# Fitting a minibinder to a greasy patch among positive charges

The site on UPF0102 protein E7016_06750, from Pseudomonadota, posed a problem of mixed chemistry. Its helices displayed hydrophobic side chains right beside lysines and arginines, and a neighboring loop exposed phenylalanine rings. Covering such a surface means shielding nonpolar groups from water without burying charges that have no partner.

Target sequence, possibly one domain of the protein: MKSYDSGKYAELMARIYFRIKGYRILKKNHKGRLKMPAGEVDFIATKNKTVIFVEVKKRQTITKARYAIKPAQQKRIINAAKLFIKQNPCFQNYNIRFDAVLVQFPFKIVHILNAWQE

Starting minibinder, 79 residues: EKVKPGSVVIVKRRRRDKDGNKLPPTYILTITIGGKDYPMEIDEDDFDIAKDIFSNPYFLFEDPTLFTFREEEEEVEVD

Modelled complex:
């Protein structure tokens, strides 16, 4: 039972959750790679002409009141999203959304749509 | 809220080029719910995690008829 760490488990569960909800996964962070602009978030998905930049948080206790992305990280994620769209022109007419997914082992998932905005 | 998959299949795709040389494998996770498939590419770490999660009796839901799990392996030639 020890073939994974809790962060990778949380990220996989979040991606599975998104797939079941009808999202298509466009990109995820690669293990061991240096940060690229898209590496500021855990994965990128799309649904209904919207590109969603998703941050996954592994938590022992989930409360929405305690979840916050620091303003500096929000700015970096917004800038990474702008670069991603510039590099992928097929999404230039899509809406942009920033979501958070909180995962408490083993199966508790809280999806916060529009967790931050530009 | 808990995920309720109908079935989960993970596939390791061993790859060879046309000269027979081994290439790095690829991995696919497919969830099927109500007859609709949701495939996604995963990496090796994801494959190992999914195997541990969905084959482990501690991760069986209170109603195990809600999903089945299979692990498969296939070999393909890549252009």
């Amino acid at each position: 039972m020890k073939s994974y760490d809790s962060g990778k488990y949380a990220e996989l569960m979040a991606r599975i959750y998104f797939r079941i909800k009808g999202y298509r996964i466009l990109k995820k962070n690669h293990k061991g790679r240096l940060k690229m602009p898209a590496g500021e978030v855990d994965f990128i998905a799309t649904k209904n002409k919207t590109v969603i930049f998703v941050e996954v948080k592994k938590r022992q206790t989930i409360t929405k009141a305690r979840y916050a992305i620091k303003p500096a990280q929000q700015k970096r994620i917004i800038n990474a999203a702008k670069l991603f769209i510039k590099q992928n022109p097929c999404f230039q007419n899509y809406n942009i959304r920033f979501d958070a997914v909180l995962v408490q082992f083993p199966f508790k998932i809280v999806h916060i749509l529009n967790a931050w905005q530009e | 809220e808990k995920v309720k998959p109908g079935s989960v299949v993970i596939v390791k795709r061993r790859r060879r080029d046309k000269d027979g040389n081994k290439l790095p494998p690829t991995y696919i996770l497919t969830i099927t719910i109500g007859g609709k498939d949701y495939p996604m590419e995963i990496d090796e770490d994801d494959f190992d995690i999914a195997k541990d999660i969905f084959s482990n009796p501690y991760f069986l839901f209170e109603d195990p008829t809600l999903f089945t799990f299979r692990e498969e392996e296939e070999e393909v030639e890549v252009d």

Every structure and binding effect described here was computed, so however plausible, none is a measurement. Each design was made from the best one so far, called the parent, and compared with it.

## Design 1: Lys2Arg

The binder's Lys2 sat in a loop and had no steady contact with the target. With arginine there, the design ranked about the same, and the parent was kept. Arg2 found no partner either, and elsewhere the binder's Phe61 lost its packing on target Phe107. Exchanging one positive side chain for another, away from the interface, probably altered little that mattered.

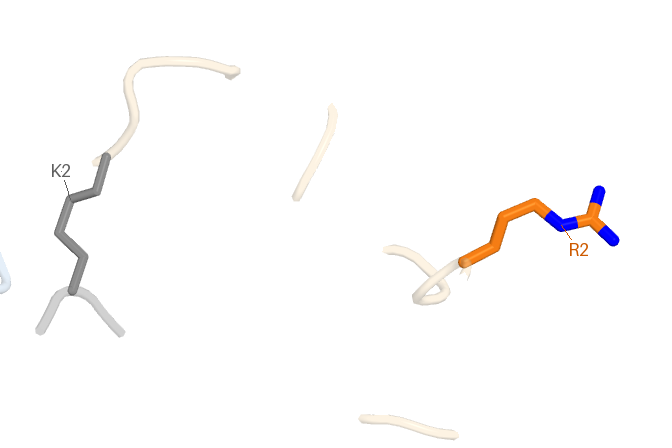
Lys2Arg, with the old binder laid onto the new pose, the old side chain gray and the new one orange; target residues, blue in these close-ups, are too distant to appear. In every panel, a dashed line is a polar contact in that particular model; the discussion ignores those that don't recur across predictions.

## Design 2: Tyr38Gln + Asp43Gln + Ile49Phe + Phe59Gln

In the binder's third strand, Tyr38 lay against target Arg19, and the loop residue Asp43 formed a salt bridge with target Lys28. Ile49, in the binder's helix, packed on target Lys8 and Leu12, while Phe59, in the following loop, met target Phe105 and Phe107.

The combination was predicted to bind far worse and was discarded. It gave no reliable pose from which to read contacts. Removing two aromatic rings and a charge while enlarging a packed side chain offered several ways to spoil the fit, and no single mutation could be blamed.

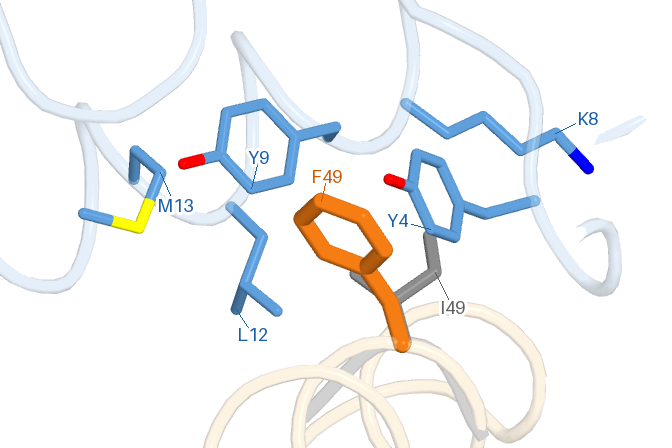
Ile49Phe, laid onto the earlier design's pose, with target Tyr4, Lys8, Tyr9, Leu12 and Met13.

## Design 3: Pro64Val

Pro64 belonged to a binder loop and made no lasting contact with the target. Its replacement by valine was computed to be favorable, and this design became the parent.

Val64 did not engage the target either, but the pose shifted, and the binder's Phe61 left target Phe107 to pack on Ile20. Proline restricts the backbone, so removing it may have let the loop settle differently. The contacts alone did not explain the gain.

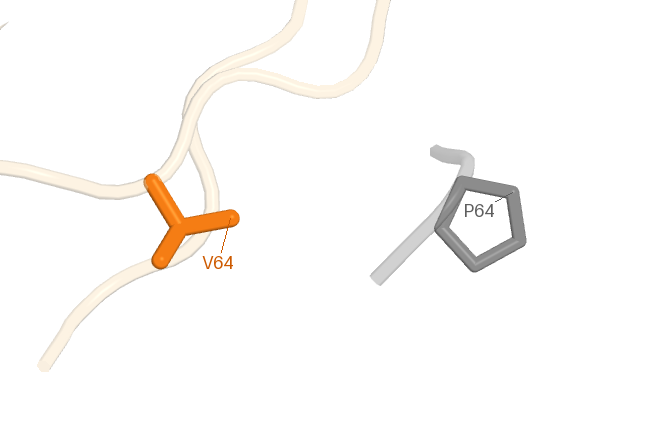
Pro64Val, with the old binder laid onto the new pose and no target residue near enough to draw.

## Design 4: Ile49Gln + Tyr58Met + Phe59Tyr + Phe61Leu

In the new parent, the binder's Ile49 nestled among target Tyr4, Lys8, Tyr9 and Leu12. In the binder's loop, Tyr58 rested on target Phe107, Phe59 only grazed that ring, and Phe61 covered target Ile20. By the score, this design was far inferior, so it was dropped.

Met58 and Tyr59 both packed on target Phe107, and Leu61 still reached Ile20. Gln49, however, merely brushed target Ser3, Tyr9 and Leu12. A flexible amide may have filled that space less well than a compact, branched side chain, though the other mutations could have contributed.

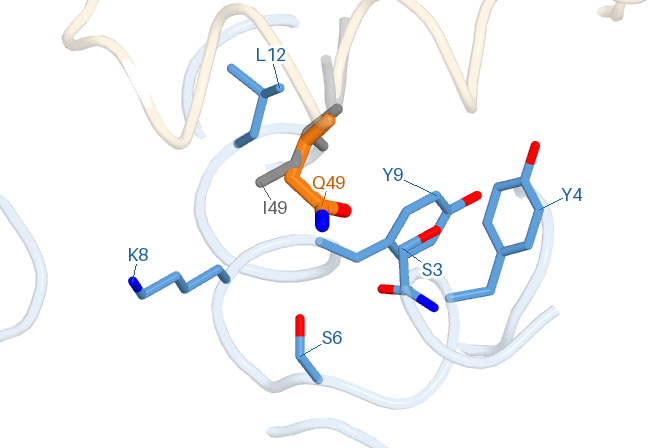
Ile49Gln, with target Ser3, Tyr4, Ser6, Lys8, Tyr9 and Leu12.

## Design 5: Met40Tyr

From the binder's third strand, Met40 lay across Arg15, Ile16 and Arg19 of a target helix. Tyrosine here was predicted to weaken binding greatly, and methionine stayed.

The complex could no longer be modelled with confidence. Methionine is slender and flexible, well suited to lying between an isoleucine and the hydrocarbon stems of arginines. A broad, rigid ring probably could not fit the same space.

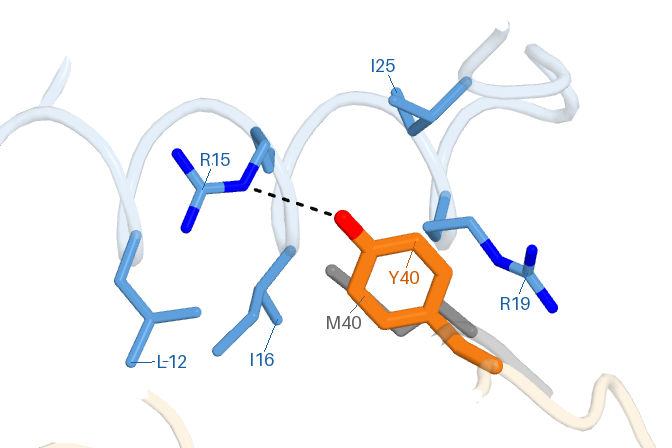
Met40Tyr, with target Leu12, Arg15, Ile16, Arg19 and Ile25.

## Design 6: Phe59Tyr

The binder's Phe59 made only glancing contact with target Phe107. Adding a hydroxyl to its ring was computed to be neutral, and the parent stood. Tyr59 touched Phe107 just as lightly, suggesting that this peripheral position had room for the extra group but no use for it. This mutation alone was therefore unlikely to account for the loss in design 4.

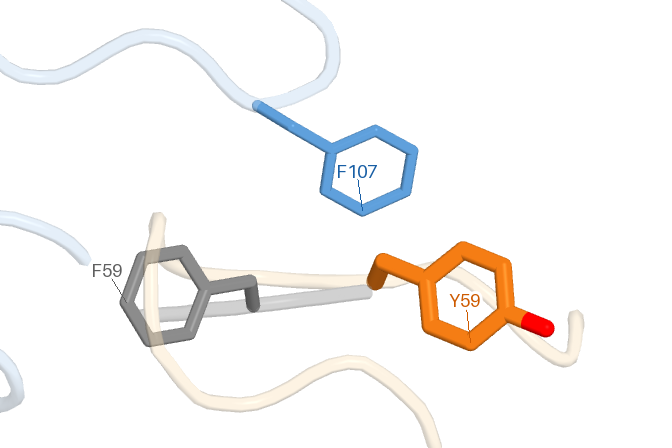
Phe59Tyr, with target Phe107.

## Design 7: Leu60Met

Leu60, next along the binder's loop, had no consistent target partner. The methionine version ranked level with the parent and was not adopted. Met60 just reached target Phe107, apparently covering too little of the ring to matter.

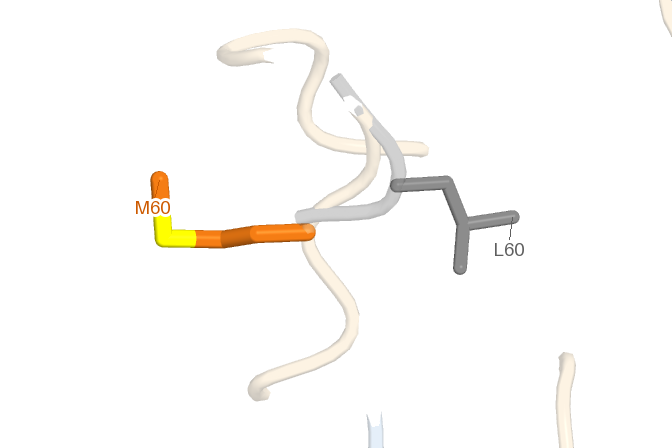
Leu60Met, with the old binder laid onto the new pose and no target residue within drawing range.

## Design 8: Leu60Asp

The same unengaged binder leucine was exchanged for a short, negatively charged residue. Predicted binding was essentially unchanged, and the parent remained.

Asp60 skimmed target Phe107. Elsewhere, the binder's Phe59 gained packing on that ring, while its Asp45 lost a salt bridge to target Lys8. Tolerance of both methionine and aspartate suggested that position 60 was little buried in this pose.

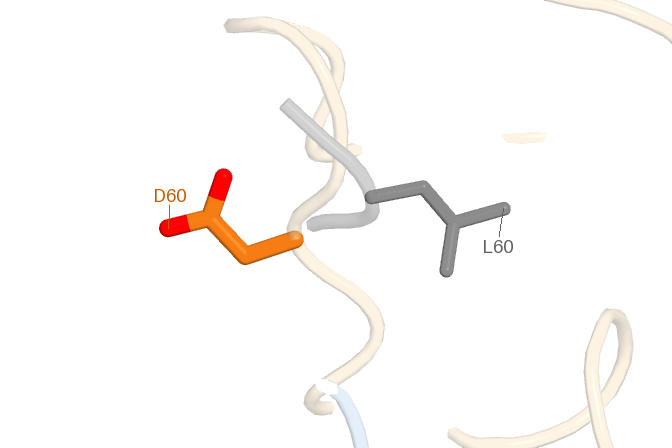
Leu60Asp, with the old binder laid onto the new pose and no target residue close enough to show.

## Design 9: Ile33Val + Pro39Arg + Ile49Val + Phe54Tyr

In the binder's strands, Ile33 packed on target Ile20, and the backbone of Pro39 formed a hydrogen bond with target Arg19. In the binder's helix, Ile49 contacted target Tyr4, Lys8, Tyr9 and Leu12, and Phe54 leaned on target Ile16. Together, the mutations were computed to be unfavorable and were set aside.

Val33 and Tyr54 had no steady target contact, and Val49 no longer reached Tyr4. Arg39 kept the backbone bond, and the binder's Glu62 gained a hydrogen bond to target Tyr17. Thinner hydrophobic packing probably outweighed that gain, although placing an arginine near target Arg19 may also have hurt.

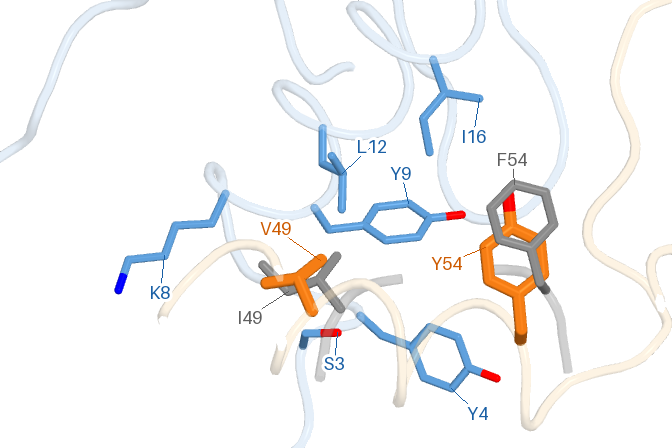
Ile49Val and Phe54Tyr, with target Ser3, Tyr4, Lys8, Tyr9, Leu12 and Ile16.

## Design 10: Asp46Ala

Asp46, in the binder's helix, packed on target Leu12 and formed salt bridges with target Arg15 and Lys28. The alanine design ranked far worse and was rejected.

No dependable pose emerged. Because this mutation came alone, the loss could be traced to position 46. The carboxylate had linked positive charges from a target helix and a target strand, and a methyl group presumably left them without a partner at the interface.

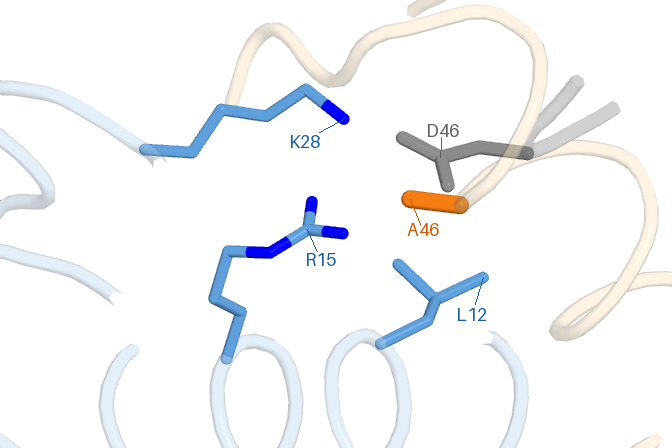
Asp46Ala, laid onto the earlier design's pose, with target Leu12, Arg15 and Lys28.

## Design 11: Thr68Ile

Thr68 lay in the binder's fourth strand, out of steady contact with the target. Isoleucine was neither superior nor inferior by the score, so threonine was retained. Ile68 also stayed clear of the target. Both residues branch close to the backbone and suit strands, which may explain the indifference.

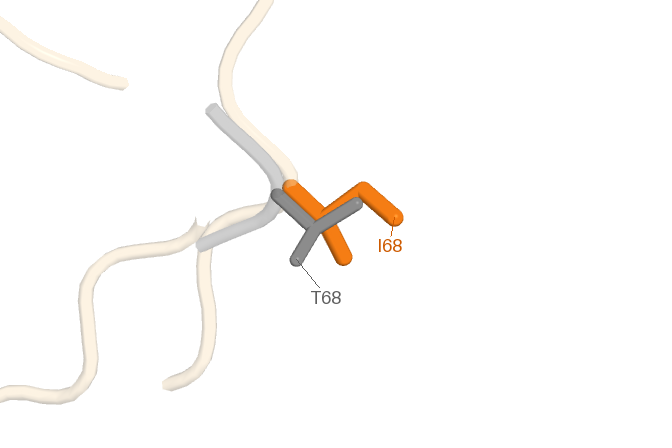
Thr68Ile, with no target residue near enough to draw.

## Design 12: Ile49Thr

Here the binder's Ile49, which packed against target Tyr4, Lys8, Tyr9 and Leu12, was changed on its own. The design was predicted to bind about as well as the parent, which stayed in place.

Thr49 gave up Tyr4 but held the remaining contacts. The position evidently tolerated a smaller, partly polar residue, perhaps because threonine keeps a branch and a methyl group. Polarity at position 49 was thus not enough to explain design 4, and losing Tyr4 was an unlikely explanation for design 9.

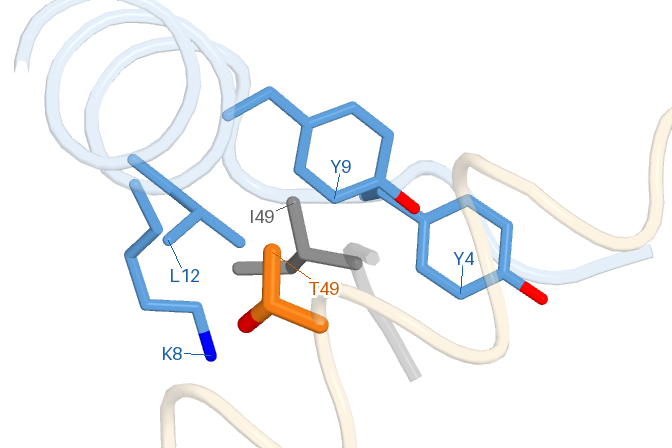
Ile49Thr, with target Tyr4, Lys8, Tyr9 and Leu12.

## Design 13: Asp46Asn + Ile53Val + Tyr58Asp + Phe61Ile

The binder's Asp46 bridged target Arg15 and Lys28 beside Leu12, and Ile53, farther along its helix, packed on target Tyr9, Leu12 and Met13. In the binder's loop, Tyr58 met target Phe107 and Phe61 met target Ile20. This set was computed to be strongly unfavorable and went no further.

The pose was too uncertain to interpret. Asparagine preserves the shape of aspartate but lacks its charge, so lost salt bridges were a reasonable suspect, as in design 10. The accompanying mutations all removed packing surface, however, and their share was unknown.

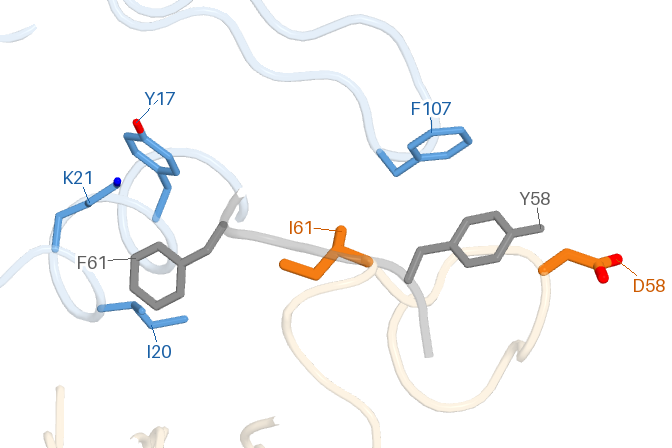
Phe61Ile and Tyr58Asp, laid onto the earlier design's pose, with target Tyr17, Ile20, Lys21 and Phe107.

## Design 14: Ile31Leu + Asp46Leu + Ala50Lys + Phe61Leu

Ile31, in the binder's second strand, covered target Ile16 and Ile20, and the binder's Phe61 also touched Ile20. In its helix, Asp46 paired with target Arg15 and Lys28, while Ala50 lay just within reach of target Leu12. The design was predicted to bind much worse, leaving the parent unchanged.

Again there was no trustworthy pose, as with the earlier replacements of Asp46. Leucine could not supply the salt bridges, and Lys50 added bulk and positive charge near an already positive surface. Either might have been damaging, but neither was tested separately.

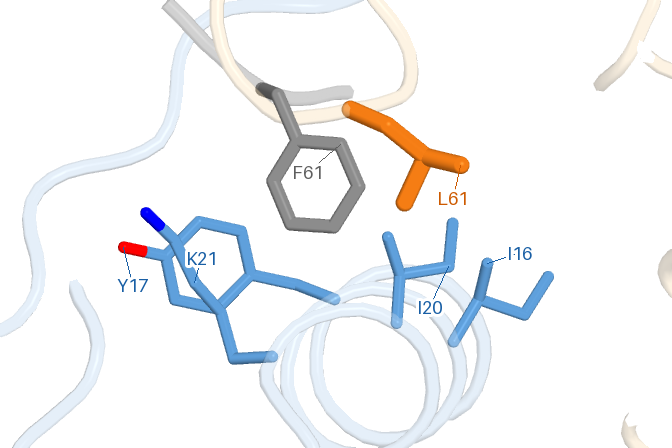
Phe61Leu, laid onto the earlier design's pose, with target Ile16, Tyr17, Ile20 and Lys21.

## Design 15: Thr26Ile + Pro39Thr + Tyr58Glu + Glu62Lys

The binder's Thr26, in its second strand, and Glu62, in a loop, had no steady target contacts. Its Pro39 bonded through the backbone to target Arg19, and its Tyr58 packed on target Phe107. The result ranked worse and was not carried forward.

Thr39 preserved the backbone bond, while Ile26, Glu58 and Lys62 all lacked stable partners. The binder's Asp45 gained a salt bridge to target Lys31, and its Ile53 gained packing on target Phe107. Losing the ring at position 58 or reversing the charge at 62 may have been costly, but the contacts did not settle the cause.

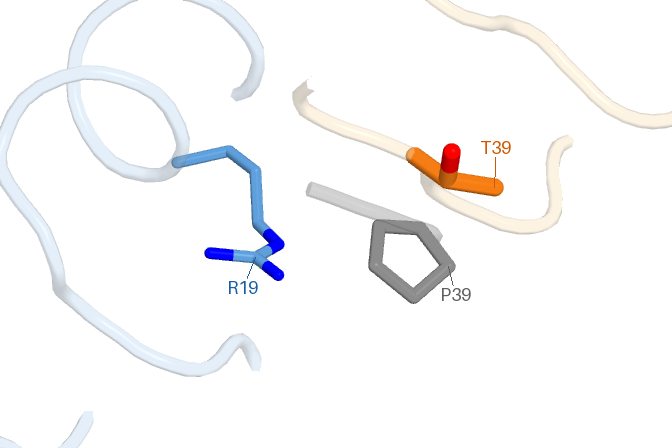
Pro39Thr, with target Arg19.

## Design 16: Pro39Glu + Tyr58Glu + Phe59Tyr + Leu60Tyr

The backbone of the binder's Pro39 was hydrogen-bonded to target Arg19. Along the binder's loop, Tyr58 rested on target Phe107, Phe59 grazed it, and Leu60 had no steady partner. These mutations were predicted to strengthen binding, and the design became the parent.

The pose shifted. Tyr60 packed on target Tyr9, Phe105 and Phe107, and its backbone formed a hydrogen bond with that of Phe107. Tyr59 reached target Met1, Glu58 had no steady contact, and Glu39 kept the bond to target Arg19. The binder's Ile53 and Phe61 both gained packing on target Phe107, while Phe61 left target Ile20 and Ile49 left target Tyr4.

A ring at position 60 plausibly joined the target's aromatic cluster in a way that leucine, methionine and aspartate had not, perhaps making up for the ring removed at 58. Glu39 may also have suited the positive surroundings. Phe59Tyr had been neutral alone and the others were never isolated, so the credit belonged to the combination.

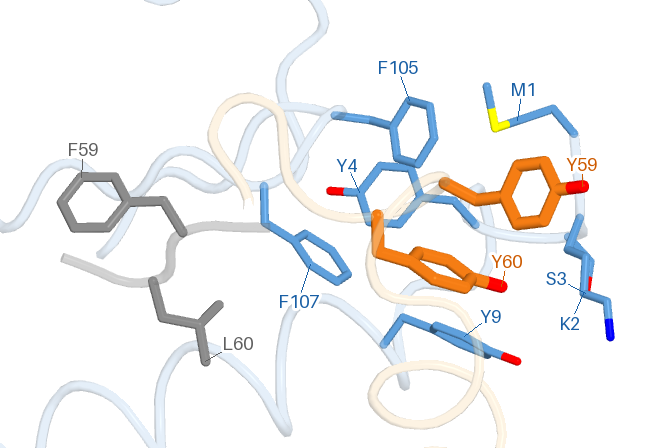
Leu60Tyr and Phe59Tyr, with the old binder laid onto the new pose, beside target Met1, Lys2, Ser3, Tyr4, Tyr9, Phe105 and Phe107.

## Design 17: Gly34Lys

Gly34 occupied a binder loop with no lasting target contact. Lysine left the ranking much as it was, and glycine was kept. Lys34 likewise found no partner, so its charge probably sat too far from the interface to have much effect.

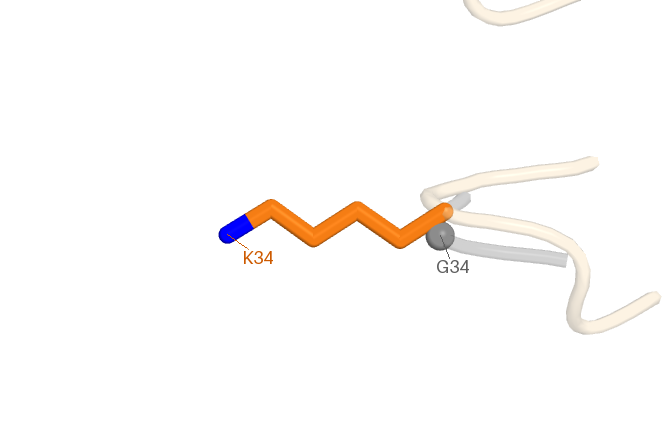
Gly34Lys, with no target residue close enough to appear.

## The resulting binder

Design 16 was the best overall, carrying Pro39Glu + Tyr58Glu + Phe59Tyr + Leu60Tyr + Pro64Val. It ranked far better than the starting binder, and its interface was predicted with confidence.

Final sequence: EKVKPGSVVIVKRRRRDKDGNKLPPTYILTITIGGKDYEMEIDEDDFDIAKDIFSNPEYYFEDVTLFTFREEEEEVEVD

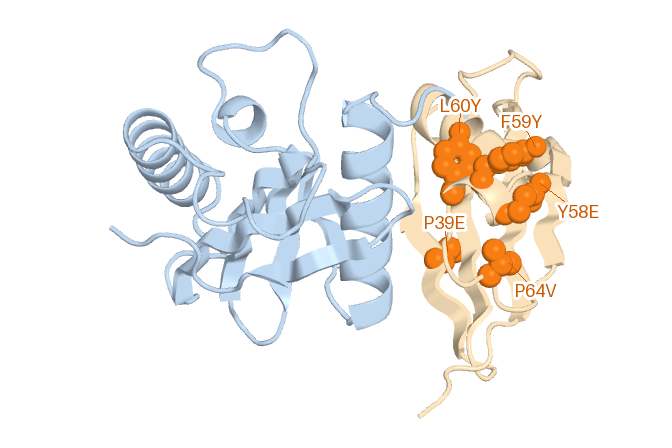
The whole final complex, with the target pale blue, the binder pale orange and the side chains that differ from the start as orange spheres.

## What this target wanted from a binder

The predictions favored negative charge facing target Arg15 and Lys28. The binder's Asp46 served both, with Asp43 also pairing with Lys28, and every design lacking Asp46 ranked far worse. They also favored slender, flexible methionine at binder position 40, against target Arg15, Ile16 and Arg19.

Around these residues, the best model covered target Ile16 and Ile20 with the binder's Ile31, Ile33, Tyr38 and Phe54, and target Tyr9, Leu12 and Met13 with its Ile49 and Ile53. Hydrophobic side chains appeared suitable here, though most were changed only in groups, and position 49 also accepted threonine. Binder position 39 kept its backbone bond to target Arg19 with varied side chains, and Asp52 paired with target Lys2 and Tyr9 at the rim.

At the target's Phe105 and Phe107, the predictions favored a binder loop presenting the aromatic rings of Tyr60 and Phe61, along with valine at the noncontacting position 64. Single mutations at binder positions 2, 34 and 68 offered no computed benefit. The clearest things to avoid were removing the carboxylate at position 46 and placing a bulky ring at position 40, followed, less certainly, by trimming several packing residues at once.